Designing a minibinder for the ribonuclease P protein component

The target is the ribonuclease P protein component from unclassified Gammaproteobacteria.

Target sequence: MRSSAEFDSVFKTPSEKVHSTSFLVLAKHLSGTPGTLGLVVGKKNIPKAVARNRFKRIVRESFRHLKTRNIDYVVLAKRPPKTETKKTLRRALDDAFLKIAAAGAPDDQ

Starting binder sequence: SEEFELGNFTVRTDFDDNGNPVLTFYQEEDKPVFVIAVNKNYSFSIEGDDIVIYQDGEEFYRFAADDEFDVEVD

Here is the predicted structure of the unmutated complex.
Amino acid sequence: MRSSAEFDSVFKTPSEKVHSTSFLVLAKHLSGTPGTLGLVVGKKNIPKAVARNRFKRIVRESFRHLKTRNIDYVVLAKRPPKTETKKTLRRALDDAFLKIAAAGAPDDQ
Amino acid sequence: SEEFELGNFTVRTDFDDNGNPVLTFYQEEDKPVFVIAVNKNYSFSIEGDDIVIYQDGEEFYRFAADDEFDVEVD
Repeated sequence: MRSSAEFDSVFKTPSEKVHSTSFLVLAKHLSGTPGTLGLVVGKKNIPKAVARNRFKRIVRESFRHLKTRNIDYVVLAKRPPKTETKKTLRRALDDAFLKIAAAGAPDDQ
Repeated sequence: SEEFELGNFTVRTDFDDNGNPVLTFYQEEDKPVFVIAVNKNYSFSIEGDDIVIYQDGEEFYRFAADDEFDVEVD
């Protein structure tokens, strides 16, 4: 996070929210500035450090592959279901990020 | 702003420009973990070892009352 003010702004005034069984994504559309990614992972939601690092890596890979411009994202990890795999998590993240990018299009533009 | 304890967190309540509550969660060292903007229909529940935040009657977020968080940027 470039500053705590930017981090707080995504939380306080998100333009989009997407829920999944294993994460919550908050997003804010920006003007003129490339967006950043914040990650929030509770250690009791994902107890093993290896699993936490894997979650963070998958989120970063999904974010990096988007044509996302001028959107700040914060991804909060939830307790994952036992049926979650790397593939199902990645697909859900891709879908969430794309939904947010599409939802940010202005009505008049 | 008002502060109160909830599990191992200190919660500070502020308001946005529209009068909606904004909750900042701090760990024991007063370092912010996350901030949640909520609406008039929010509530907290303690369910077992978890703090659960509801909005409009639906679960919004859930975490252990004694959790610790990894917070990373970029």

All structures and binding effects here are model predictions, and experiments might show something different.

Trial 1. Benchmarked against the starting design, a variant with glutamine in place of Asp66, phenylalanine in place of Glu68 and isoleucine in place of Val71 ranks far lower for predicted binding. It has no reliably modelled position on the target. Originally, Asp66 and Glu68 form salt bridges with the target's Lys44 and Lys43, and Val71 rests against its Phe7. Losing charges that complement those lysines may be the cost, but no edit is isolated.

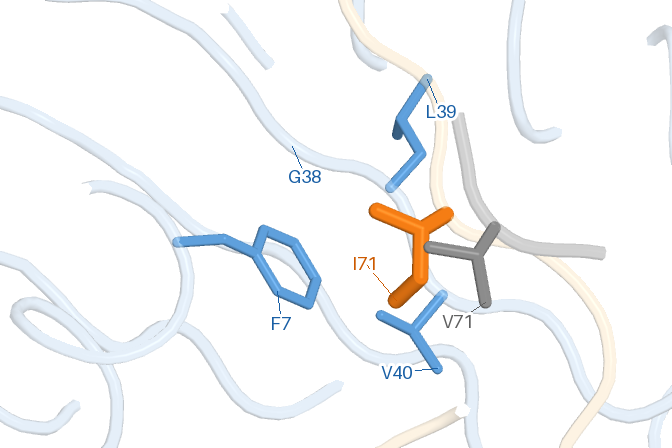
Isoleucine in place of Val71, overlaid on the earlier pose near the target's Phe7, Leu39 and Val40, with the old side chain gray, the new one orange and target residues blue. Only one of the repeated predictions is pictured each time, with dashes for its possible hydrogen bonds; the text goes by what most predictions agree on, which may be fewer bonds.

Trial 2. With methionine in place of Arg62, the binder's predicted affinity stays about where it was. Either residue hydrogen-bonds through its backbone to the target's Asn45, which probably explains why the side chain matters little. The starting design remains the running best.

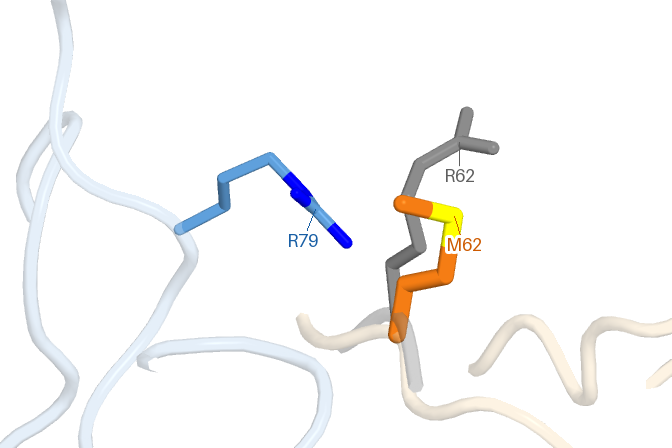
Methionine in place of Arg62, with the target's Arg79.

Trial 3. Swapping in valine for Ala37, leucine for Glu68 and arginine for Val73 is expected to leave a far weaker binder. The model cannot place it with confidence. Before the edits, Ala37 touches the target's Lys12, Glu68 pairs with its Lys43, and Val73 lies against its Met1. Removing an acid and adding a base plausibly suits this positively charged surface poorly, though the effects cannot be separated.

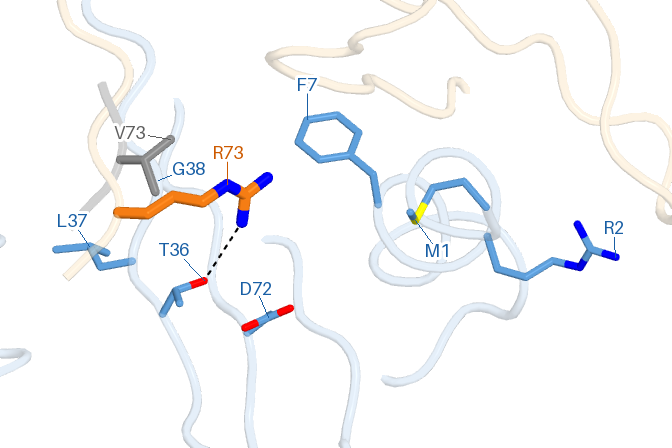
Arginine in place of Val73, with target residues including Met1, Arg2 and Phe7.

Trial 4. On this prediction, tyrosine in place of Asp50, asparagine in place of Phe69 and glutamine in place of Asp70 would make binding much weaker. The bound arrangement becomes uncertain. In the running best, Phe69 covers the target's Val40, Val41 and Gly42, while Asp50 pairs with its Arg79 and Asp70 with its Lys43, Arg52 and Lys56. Nonpolar surface and negative charge disappear together, and either loss could matter.

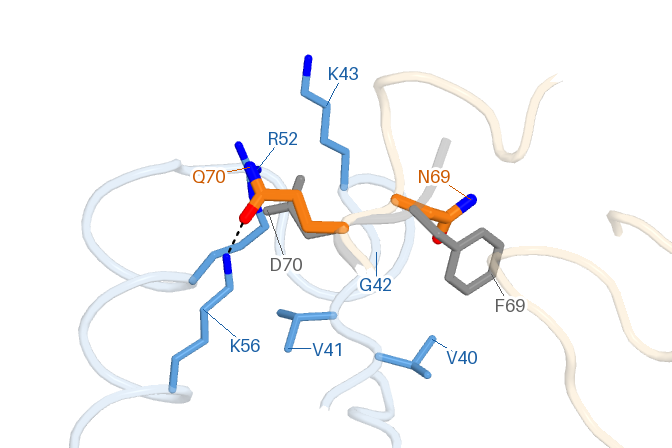
Asparagine in place of Phe69 and glutamine in place of Asp70, with the target's Val40 to Lys43, Arg52 and Lys56.

Trial 5. Applied to the running best, asparagine in place of Asp74 is roughly neutral for predicted binding and is not kept. The backbone hydrogen bond to the target's Leu37 survives, and the charge at the binder's end appears dispensable.

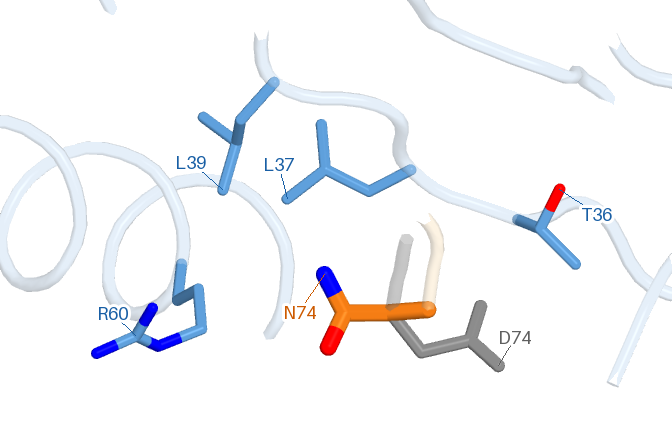
Asparagine in place of Asp74, with the target's Thr36, Leu37, Leu39 and Arg60.

Trial 6. Benchmarked against the running best, a variant with asparagine in place of Phe34, glutamine in place of Arg62 and aspartate in place of Glu68 ranks lower for predicted binding. No dependable complex emerges. Asparagine is a polar substitute for a ring that meets the target's Phe11, and aspartate has less reach than glutamate toward its Lys43. Both are likelier causes than the edit at binder position 62, which tolerates methionine, but neither is tested alone.

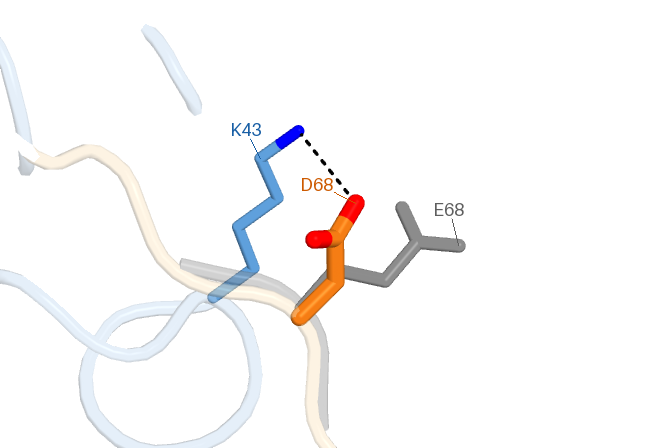
Aspartate in place of Glu68, with the target's Lys43.

Trial 7. With leucine in place of Phe34, predicted affinity is essentially unchanged, and the starting design stays the running best. Leucine keeps the contact with the target's Phe11, suggesting that a sizeable hydrophobic side chain suffices without being aromatic.

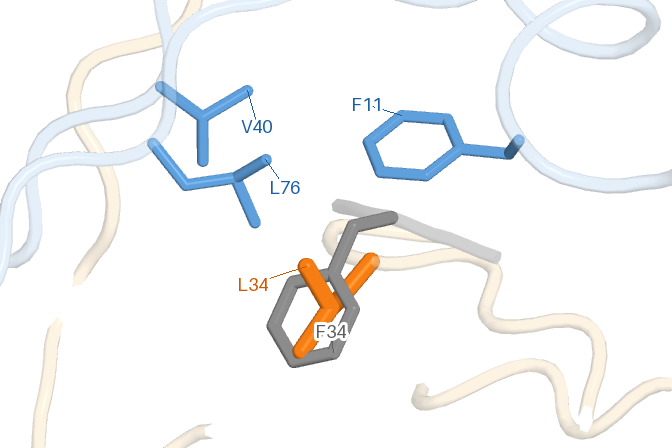
Leucine in place of Phe34, with the target's Phe11, Val40 and Leu76.

Trial 8. Swapping in methionine for Phe60 gives a binder predicted to be far stronger, and it becomes the running best. The ring lies against the target's His19 and Leu24, whereas methionine meets its Lys17 and Leu24. The binder's Tyr61 also gains contact with Leu24, and its Pro32 with the target's Phe7, while the salt bridge from binder Asp50 to target Arg79 is lost. A slimmer, more flexible side chain may let the surrounding nonpolar surfaces settle together.

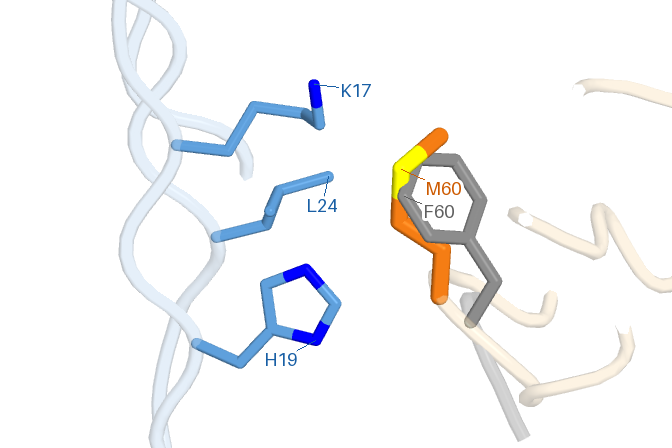
Methionine in place of Phe60, with the target's Lys17, His19 and Leu24.

Trial 9. On this prediction, leucine in place of Met60 would make binding stronger again, so it is carried forward. Leucine touches the same target residues, Lys17 and Leu24, and a few contacts elsewhere drop away, so the contacts do not explain the gain. Leucine may fill the space with less flexibility to give up on binding.

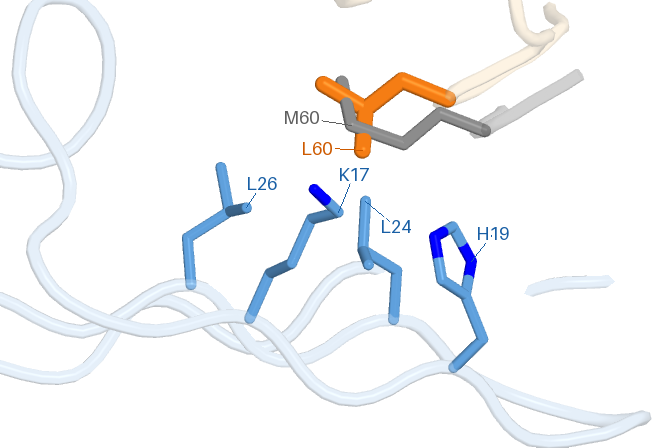
Leucine in place of Met60, with the target's Lys17, His19, Leu24 and Leu26.

Trial 10. Applied to the running best, lysine in place of Val33 strongly disfavors predicted binding. Valine only grazes the target's Phe7, Phe11 and Val40, and lysine finds no stable partner. The binder's neighboring Pro32 also loses its contact with Phe7. A long, charged side chain probably fits badly beside this nonpolar patch.

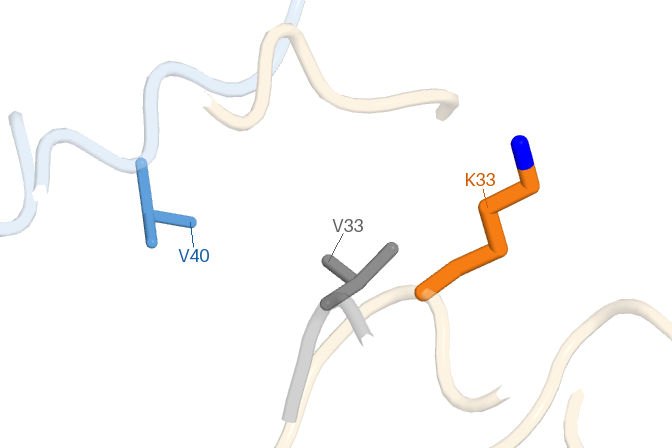
Lysine in place of Val33, with the target's Val40.

Trial 11. Benchmarked against the running best, a variant with tryptophan in place of Tyr42, phenylalanine in place of Leu60 and glutamate in place of Asp70 ranks far lower for predicted binding. Tryptophan makes no lasting contact where tyrosine brushes the target's Lys12 and Pro14. Glutamate preserves the salt bridges to the target's Arg52 and Lys56. Phenylalanine reaches the target's His19 again, while the binder's Tyr61 leaves the target's Leu24. Trials 8 and 9 make this ring the leading suspect, without clearing the other edits.

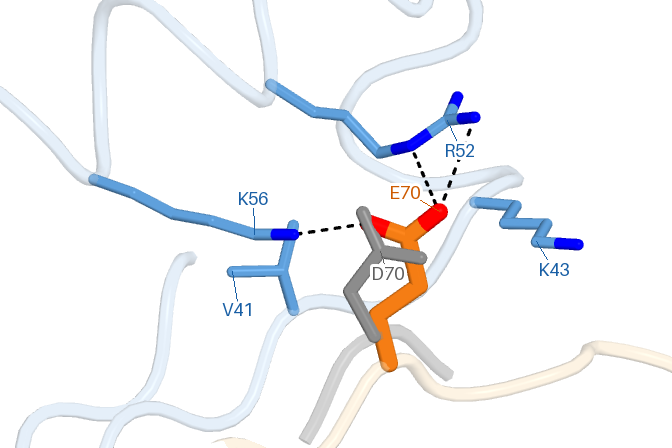
Glutamate in place of Asp70, with the target's Val41, Lys43, Arg52 and Lys56.

Trial 12. With asparagine in place of Tyr42, arginine in place of Gln55 and methionine in place of Asp74, predicted affinity rises, and all three enter the running best. Asn42 has no persistent target contact. Arg55 trades glutamine's hydrogen bond to the target's Lys17 for bonds to the backbone of its Phe11 and Lys12, and lies against its Pro14. Met74 keeps the backbone bond to the target's Leu37 and adds side-chain contact with that residue and the target's Arg60. Elsewhere, the binder's Val33 settles against the target's Val40, and its Phe34 against the target's Leu26. The gain belongs to the set.

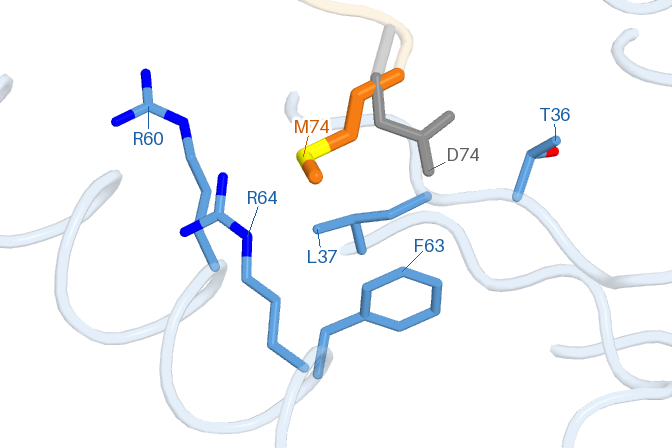
Methionine in place of Asp74, with the target's Thr36, Leu37, Arg60, Phe63 and Arg64.

Trial 13. Swapping in leucine for Val33 is expected to leave a much weaker binder. Valine sits against the target's Val40, which leucine only skims, and the binder's Pro32, Phe34 and Val35 lose contact with the target's Phe7, Leu26 and Phe11, respectively. Since lysine also fares badly, this position seems to need valine's compact, strand-favoring shape, with hydrophobicity alone insufficient.

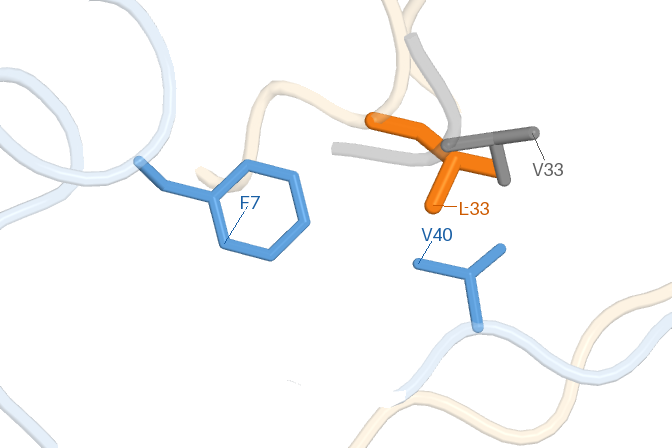
Leucine in place of Val33, with the target's Phe7 and Val40.

Trial 14. On this prediction, proline in place of Glu68 would make binding far weaker. The model no longer settles on a binding mode. Glutamate holds the target's Lys43 through both a backbone hydrogen bond and a salt bridge. Proline has no charge or backbone NH and constrains the loop, so it could disturb both. Every replacement tried here, even aspartate, accompanies a predicted loss, but only proline is tested alone.

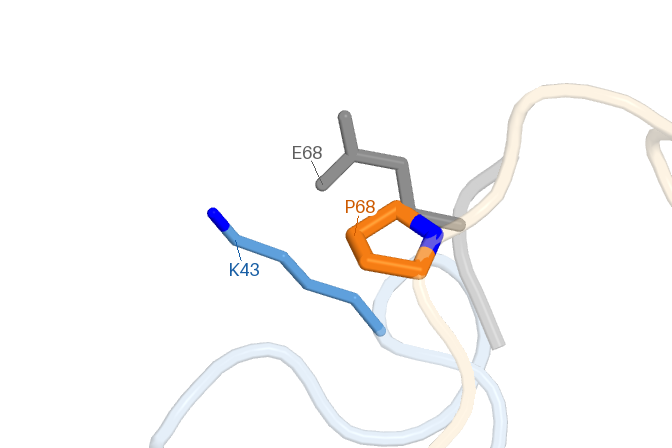
Proline in place of Glu68, with the target's Lys43.

Trial 15. Applied to the running best, leucine in place of Phe69 heavily disfavors predicted binding. The ring spans the target's Val40, Val41 and Gly42, whereas leucine reaches only Val40, and the binder's Val33 and Phe34 lose contacts too. Glycine has no side chain, so a broad, flat ring probably suits this stretch by lying close over the backbone.

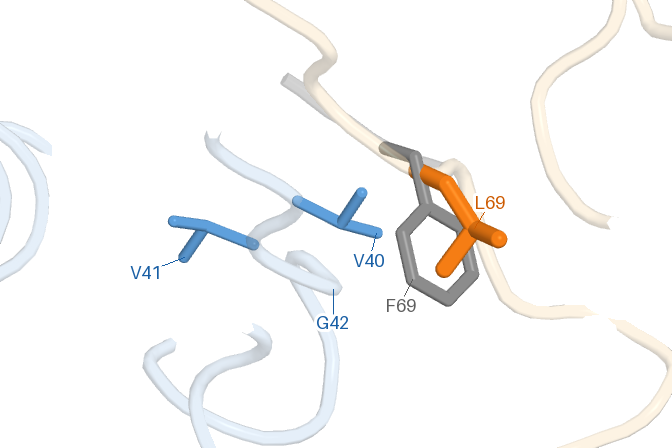
Leucine in place of Phe69, with the target's Val40, Val41 and Gly42.

Trial 16. Benchmarked against the running best, a variant with alanine in place of Arg55 ranks about equally for predicted binding and is not adopted. Arginine's contacts with the target's Phe11, Lys12 and Pro14 vanish, while the binder's Asp56 gains a salt bridge to the target's Lys17. Either that bridge compensates, or arginine contributes little and the gain in trial 12 comes from the other edits.

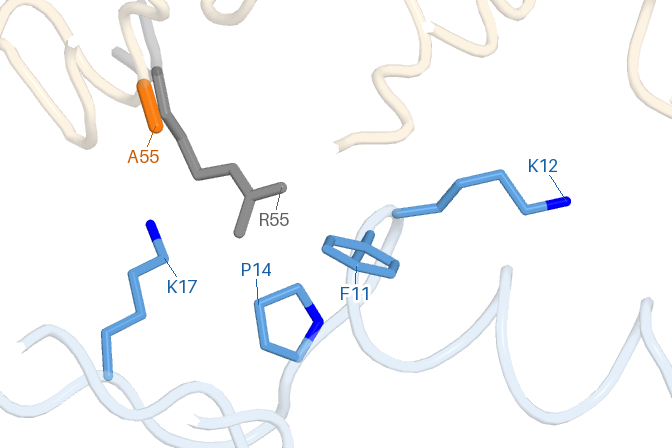
Alanine in place of Arg55, with the target's Phe11, Lys12, Pro14 and Lys17.

Trial 17. With leucine in place of Tyr61, predicted affinity falls sharply. Leucine still touches the target's Leu24 and Leu76 but cannot make tyrosine's hydrogen bond to the backbone of its Ala77. The binder's Val33 and Phe34 also lose nonpolar contacts. Tyrosine probably anchors this region through its hydroxyl, its ring or both.

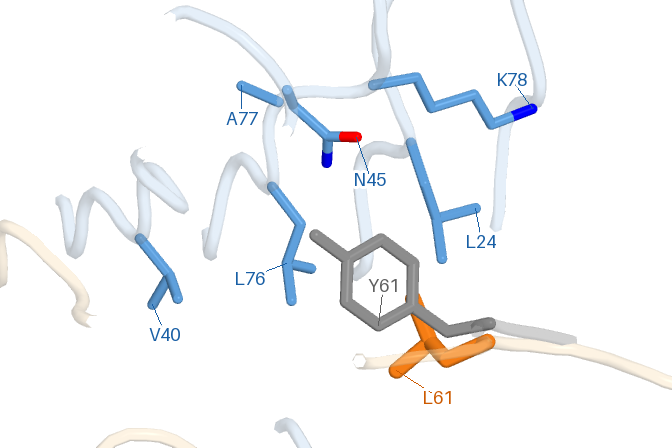
Leucine in place of Tyr61, with target residues including Leu24, Leu76 and Ala77.

The overall best is the design from trial 12, carrying Asn42, Arg55, Leu60 and Met74. It has a confidently modelled interface and is predicted to bind far better than the starting design.

Final binder sequence: SEEFELGNFTVRTDFDDNGNPVLTFYQEEDKPVFVIAVNKNNSFSIEGDDIVIYRDGEELYRFAADDEFDVEVM

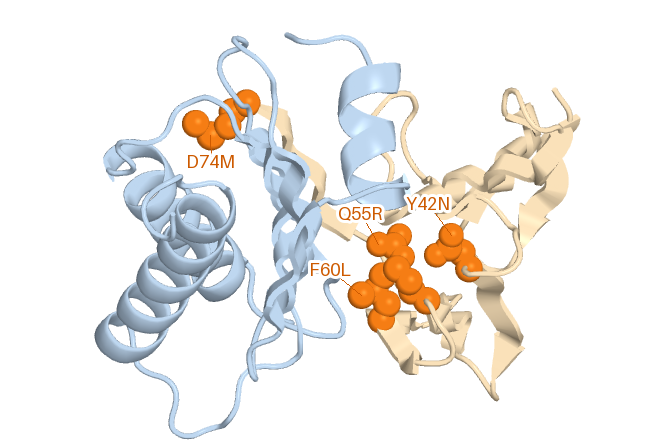
The final complex, with the target pale blue, the binder pale orange and side chains that differ from the start as orange spheres.

The predictions favor a binder whose residues 68 to 74 pair backbone to backbone with the target's Lys43, Val41, Leu39 and Leu37. Acidic side chains line this segment and the loop before it: Asp66 faces the target's Lys44, Glu68 its Lys43, Asp70 its Arg52 and Lys56, and Glu72 its Lys56 and Arg60, although their charges are not tested individually. Binder position 74 needs no charge and accommodates methionine against the target's Leu37.

The nonpolar contacts depend on shape. On the binder, the predictions favor phenylalanine at 69 over the target's Val40 to Gly42, tyrosine at 61 reaching the target's Ala77 backbone, and compact valine at 33 against the target's Val40. Binder position 60, facing the target's Leu24, does best with leucine, then methionine. Binder position 34 accepts phenylalanine or leucine against the target's Phe11, and positions 55 and 62 tolerate the single edits tried.

The binder choices that the predictions disfavor are phenylalanine at 60, lysine or leucine at 33, proline at 68, and leucine in place of the aromatic ring at 61 or 69. Combined edits that remove acids facing the target's lysines and arginines also fare poorly.